Q: The target is bacterial glycerol dehydrogenase: MVTDALERIVEANTYLSGIGFESSGLAAAHAIHNGFTILEECHHLYHGEKVAFGTLAQLVLQNSPMEEIETVLNFCHTVGLPVTLAQMGVKEGIDEKIQAVAKATCAEGETIHNMPFPVSAQSVHAAILTADLLGQQWLAR

The starting minibinder is: MTRDERAKRVIRKLLEDNDVPPDVREVLERVLERPISPVIQTMLGAFLQSGRGVPIPDDADFLQ

Computed backbone of the complex, before any changes:
Amino acid sequence: MVTDALERIVEANTYLSGIGFESSGLAAAHAIHNGFTILEECHHLYHGEKVAFGTLAQLVLQNSPMEEIETVLNFCHTVGLPVTLAQMGVKEGIDEKIQAVAKATCAEGETIHNMPFPVSAQSVHAAILTADLLGQQWLAR
Amino acid sequence: MTRDERAKRVIRKLLEDNDVPPDVREVLERVLERPISPVIQTMLGAFLQSGRGVPIPDDADFLQ
């Protein structure tokens, strides 16, 4: 059971790494954007602000090269798009709230299922928290 | 016209506006120096849809 789950994660990461962002388009970023709409603290955000953070999370989810992730972080920070959960307005109860976002992101019929591999709420939750950490580290520079 | 060429046209139209903040102008000018990746095309679209009041060029529909 644990071995099977690990093997599926490795297979998904390998396939995603070989395809890159270009093949998947915005499927995960849009679904993550839609997932954030369930949080009242994010209702004031513009479409583009949620898409920006969703794209950062998608790059993490698909195991994009760190160079590409940093390019996005630099662009977003410079033009004023959010790179952290705090900048998205999510400052408390983060783990519980992001679990809810990830569940909504992976709802049946969401665009994330157009990714070339199966995606789980657990992997989306981890990708969002990792993207937030990377954004926090970028801001601390 | 390729998506790269269309994205560069959008950026050039944005840069025609003298009200673009200097640090944003510098980033956009640097983006013009290279082929624009699909990721950067997405981020350009996100910027245009971020409520900053920047005029959206007529040919920016492809960024949505």

A: All structures and binding effects here are computed rather than measured, so they may be mistaken.

Q: The first trial is S50F. What does that mutation do?

A: Ser50, in a binder loop, grazes the target's Tyr46, Gly48, Glu49 and Leu81. Phenylalanine there is predicted to destabilize the complex. No reliable pose emerges, perhaps because the ring needs more room than this spot offers. The starting design remains the incumbent.

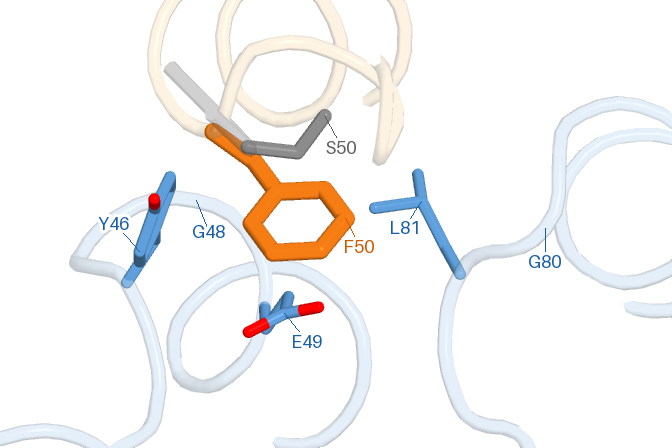
S50F overlaid on the earlier pose, with the old side chain gray, the new one orange, and target residues including Tyr46, Glu49 and Leu81 blue. Each close-up shows one of several predicted models, with close polar atoms joined by dashes; only those that persist from model to model count as bonds in the text.

Q: What about T42W, in the binder's third helix?

A: Thr42 rests against the target's Leu26. The mutation is predicted to destabilize the complex and is dropped. The binder's placement becomes uncertain; plausibly, a bulky indole keeps the helix from lying close to the target.

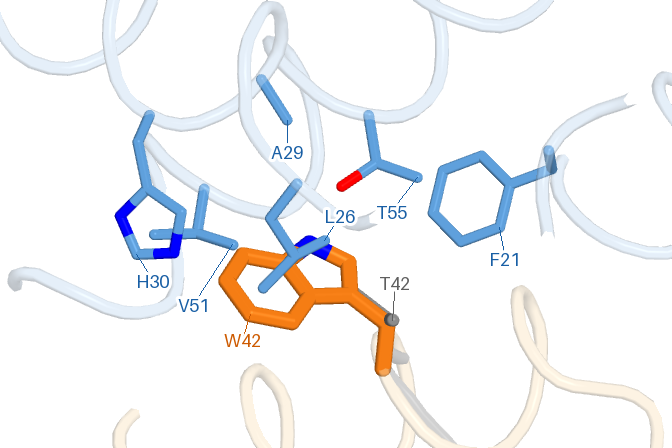
T42W on the earlier pose, with target residues including Phe21, Leu26 and Val51.

Q: And L44G, on the same helix?

A: Leu44 only brushes the target's Phe75. Glycine is predicted to destabilize the complex severely, leaving no dependable pose. So light a contact hardly explains that. Glycine favors helices poorly and has no side chain to bury, so the binder's own fold may suffer.

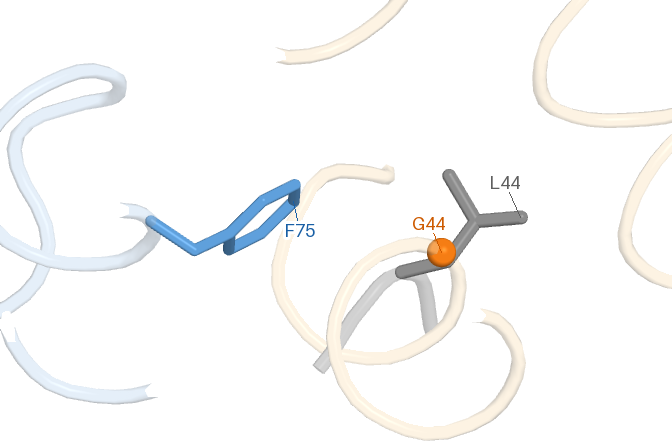
L44G on the earlier pose, beside the target's Phe75.

Q: How does T2S/S50A fare?

A: The binder's Thr2, in a loop, has no lasting target contact, while Ser50 skims the target around Tyr46 and Glu49. Together the mutations are predicted to destabilize the complex, and no clear binding arrangement remains. Losing the Ser50 hydroxyl may matter, but this trial cannot separate the two changes.

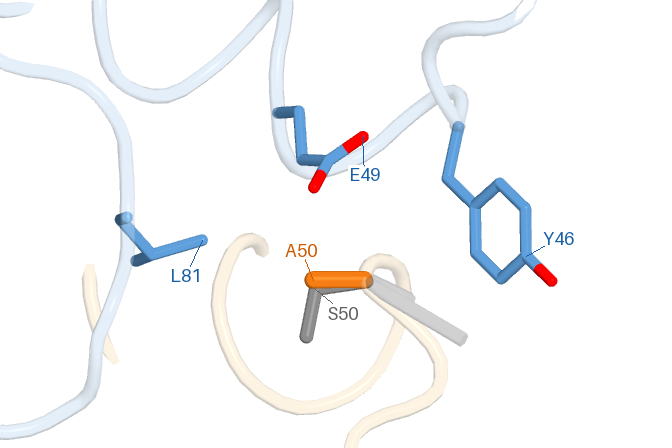
S50A on the earlier pose, near the target's Tyr46, Glu49 and Leu81.

Q: What happens with M43H?

A: Met43 reaches from the binder's third helix to the target's Ala52, Thr55, Val72 and Phe75. Histidine is predicted to destabilize the complex greatly, and its contacts cannot be assigned with confidence. This largely nonpolar pocket probably suits a flexible, hydrophobic chain better than a rigid, polar ring.

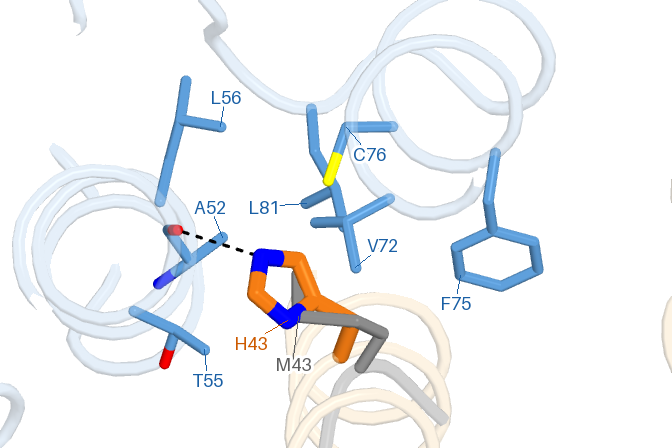
M43H among target residues including Ala52, Thr55, Val72 and Phe75.

Q: What does V24S/R52L do?

A: Val24, in the binder's second helix, sits against the target's Val79. The binder's loop residue Arg52 hydrogen-bonds to the target backbone at Val79 and Gly80 and leans on Gly80. The pair is predicted to destabilize the complex, so the starting design stays. No trustworthy pose results; the lost hydrophobic contact, the lost hydrogen bonds or both could be responsible.

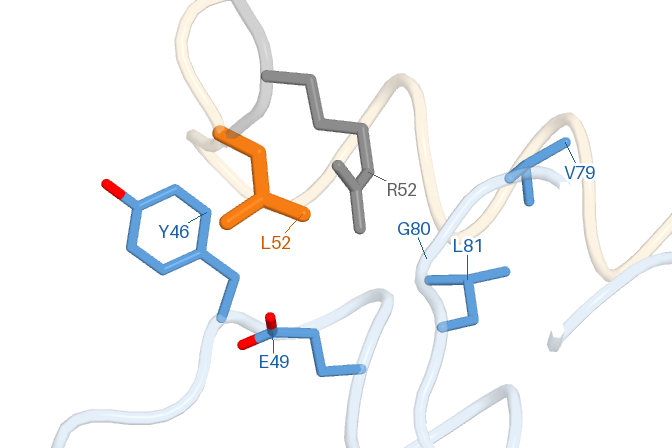
R52L on the earlier pose, with target residues including Glu49, Val79 and Gly80.

Q: And R30E/I40M?

A: Arg30, in the binder's second helix, has no steady partner on the target, and Ile40, in the third, touches the target's Thr71. This combination is predicted to stabilize the complex greatly and becomes the incumbent. The binder shifts: Met40 lies against the target's Phe75, and the binder's Asp23 meets the target's Thr78. Methionine's reach and flexibility may suit the aromatic ring. Glu30 makes no lasting contact, but its reversed charge could also contribute, so the credit belongs to the pair.

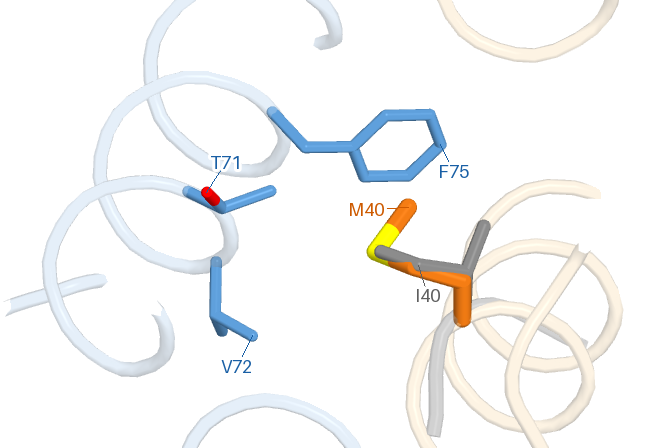
I40M with the old binder overlaid on the new pose, near the target's Thr71, Val72 and Phe75.

Q: With those carried forward, what does S50I/A60Y do?

A: The binder's Ser50 lightly touches the target's Tyr46, Glu49 and Leu81, and its loop residue Ala60 has no steady contact. The prediction is that these mutations destabilize the complex. Ile50 presses on those target residues and Gly80, while Tyr60 finds no partner. In the shifted pose, the binder's Val31, Met43 and Ala46 gain the target's Phe75, Cys76 and Leu81, respectively. However, Ala46 leaves the target's Val51 and Ala52, and the binder's Gln49 loses its backbone-to-backbone hydrogen bond with the target's Gly48. That close seating may be worth more than the added packing.

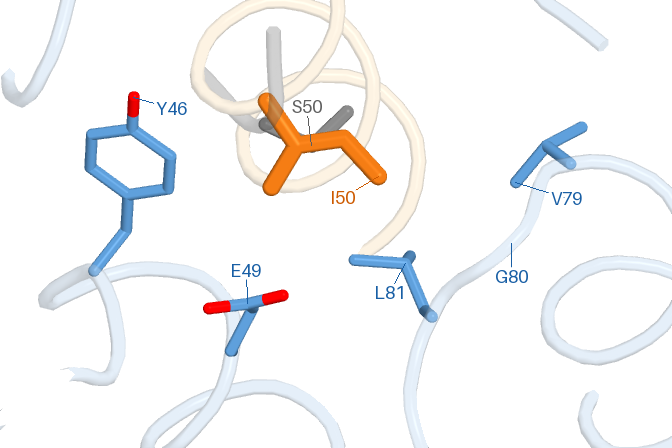
S50I in the new pose, with target residues including Tyr46, Glu49, Gly80 and Leu81.

Q: What about G51Y, in the same loop?

A: Gly51 just reaches the target's Tyr46. Tyrosine in its place is predicted to destabilize the complex. The new ring holds no target contact, and the binder moves, bringing its Val31 to the target's Phe75 and its Ala46 to Leu81, away from Val51 and Ala52. The binder's Gln49 still hydrogen-bonds to the target's Gly48, but no longer backbone to backbone. Glycine may allow a turn that helps seat the helix.

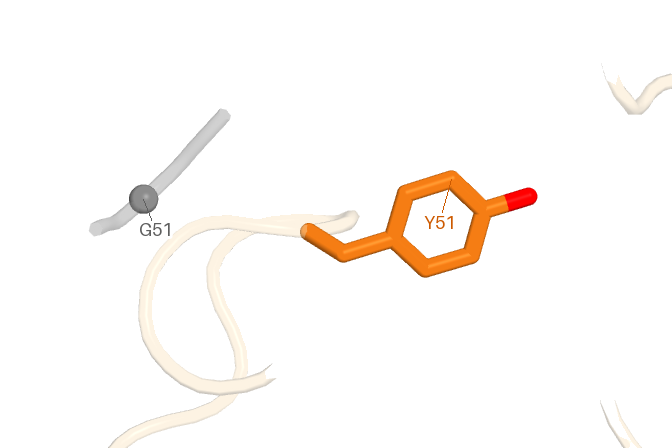
G51Y in the new pose, with no target residue close enough to draw.

Q: How does S50A fare alone?

A: Ser50 again starts in light contact with the target's Tyr46, Glu49 and Leu81. Removing its hydroxyl is predicted to destabilize the complex. Ala50 keeps those contacts, but the pose shifts, parting the binder's Ala46 from the target's Val51 and Ala52 and breaking the backbone bond to the target's Gly48. Since variants with smaller and larger nonpolar residues all lose, serine's polarity may help shape this loop.

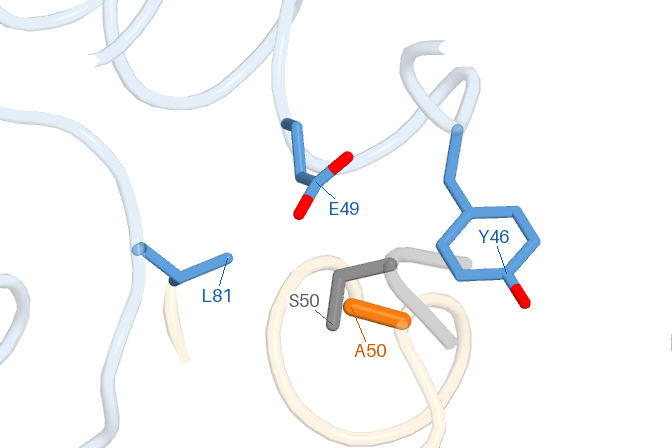
S50A beside the target's Tyr46, Glu49 and Leu81.

Q: What comes of I56T/D61E?

A: Ile56 and Asp61 lie in the binder's tail, neither in steady contact with the target. The mutations are predicted to destabilize the complex sharply. The new residues find no partners either, but the binder shifts: its Ala46 loses the target's Val51, and its Gln49 loses the target's His47 and the Gly48 backbone bond. The effect looks indirect, possibly through the tail's packing within the binder.

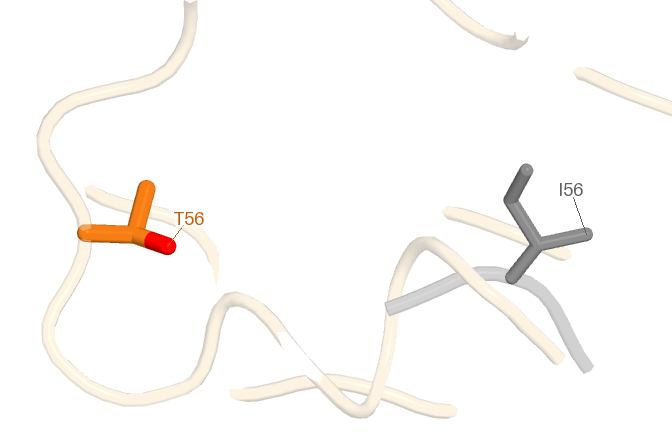
I56T in the new pose, with no target residue within drawing range.

Q: And Q64F, at the binder's C-terminus?

A: Gln64 has no persistent target contact. Phenylalanine is predicted to stabilize the complex, so it joins R30E/I40M in the incumbent. Phe64 makes no steady contact either, and in the shifted pose the binder's Arg52 stops leaning on the target's Gly80. The contacts do not explain this gain.

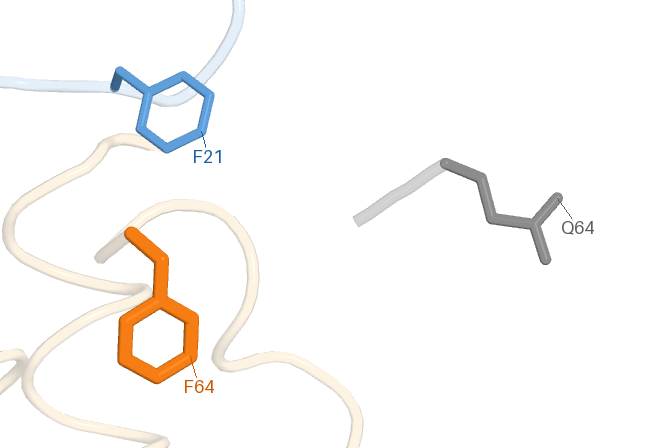
Q64F in the new pose, with the target's Phe21.

Q: What does D61S do on that background?

A: The binder's Asp61 still has no regular partner on the target. Serine is predicted to leave the complex's stability essentially unchanged, and the incumbent stands. Ser61 also lacks a partner, suggesting that the charge here matters little.

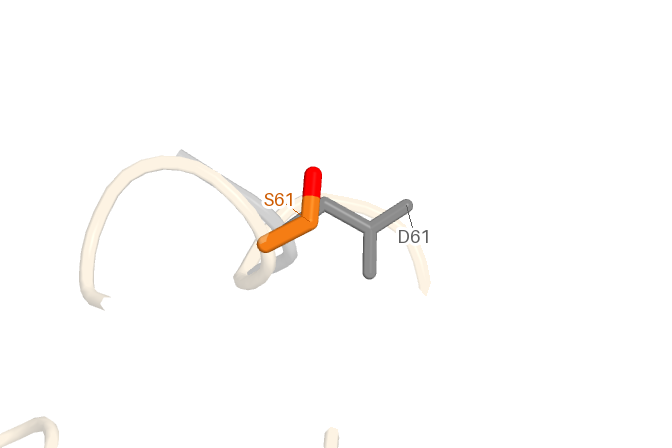
D61S, with no target residue near enough to show.

Q: How about R52Y?

A: In the incumbent, Arg52 forms a salt bridge with the target's Glu49 and a hydrogen bond to its Gly80 backbone. Swapping in tyrosine is predicted to stabilize the complex, and the mutation is kept. Tyr52 only grazes the target's Val79, but the binder's Val31 gains contact with the target's Phe75. Arginine's polar bonds may be worth little in competition with water, and better packing elsewhere may outweigh them.

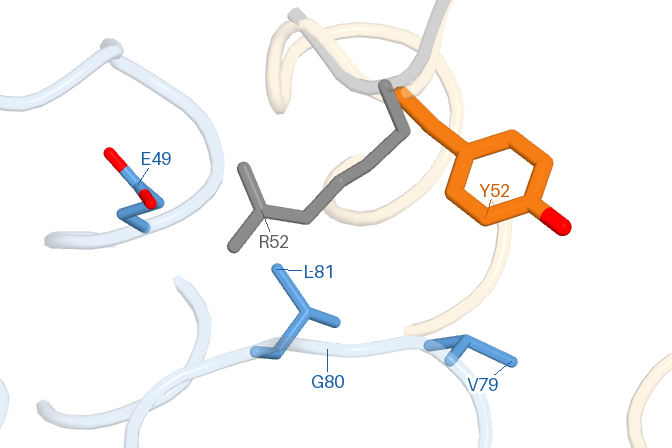
R52Y near the target's Glu49, Val79, Gly80 and Leu81.

Q: What happens with V27L/A46W?

A: Val27, in the binder's second helix, contacts the target's Phe75 and Thr78. Ala46, in the third, nestles against the target's Gly48, Val51 and Ala52. Enlarging both is predicted to destabilize the complex severely, with no credible pose. Tryptophan probably cannot fit where alanine sits, though leucine may also crowd the interface.

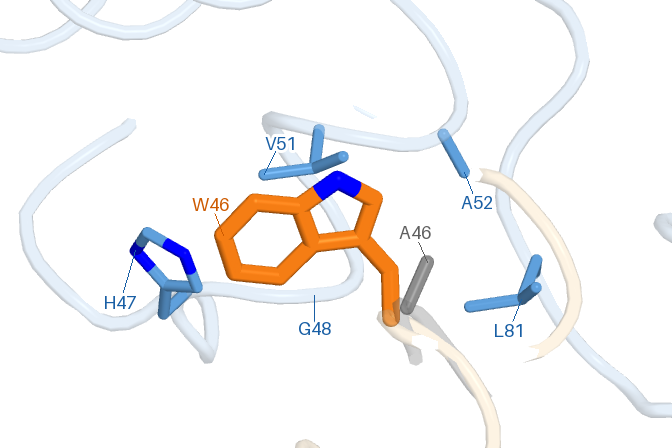
A46W on the earlier pose, with target residues including Gly48, Val51 and Ala52.

Q: And R3K/V39R?

A: Arg3, in the binder's first helix, lies against the target's Glu22 and forms a salt bridge with it. Val39, in the third, touches the target's Leu59. These mutations are predicted to destabilize the complex greatly, and the binder cannot be placed reliably. Lysine keeps its positive charge, so a long, charged arginine beside Leu59 is the likelier cause, though neither change is tested alone.

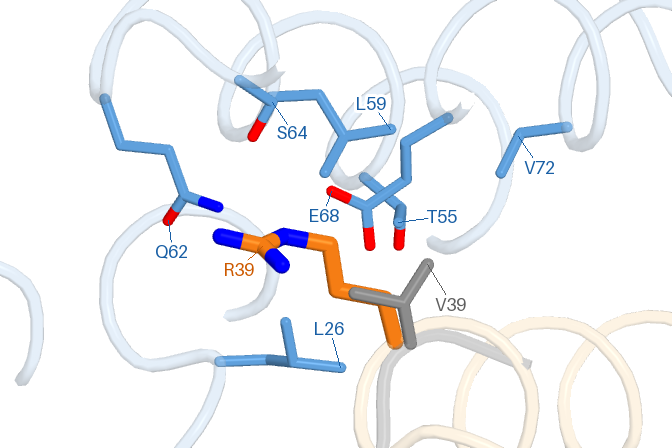
V39R on the earlier pose, with target residues including Leu59, Glu68 and Val72.

Q: Which design ranks best overall?

A: The one carrying R30E/I40M/R52Y/Q64F, predicted to form a far more stable complex than the starting design: MTRDERAKRVIRKLLEDNDVPPDVREVLEEVLERPISPVMQTMLGAFLQSGYGVPIPDDADFLF

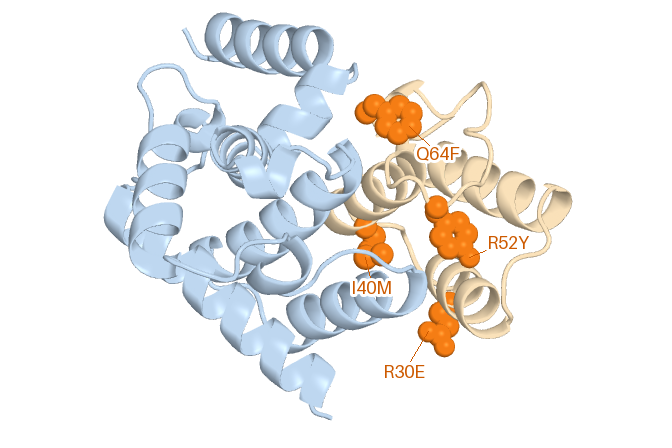
The final complex, with the target pale blue, the binder pale orange and side chains that differ from the start as orange spheres.

Q: What does this target want from a binder?

A: The predictions favor hydrophobic side chains around the target's Phe75, supplied by the binder's Val27, Leu28, Val31, Met40, Met43 and Phe47, with Val24 covering the target's Thr78 and Val79. They favor flexible, nonpolar Met43 in its pocket, and compact Val39, Thr42 and Ala46 along that binder helix. The best model also pairs the binder's Arg3 with the target's Glu22, and its Gln49 backbone with the target's Gly48.

Beyond the helices, the predictions prefer Ser50, Gly51, Tyr52 and Phe64 in the binder, despite their sparse contacts. They disfavor tryptophan at binder position 42, histidine at 43 and glycine at 44. On the evidence of paired mutations only, they also caution against polar residues at 24 and 56, charge at 39 and bulk at 46.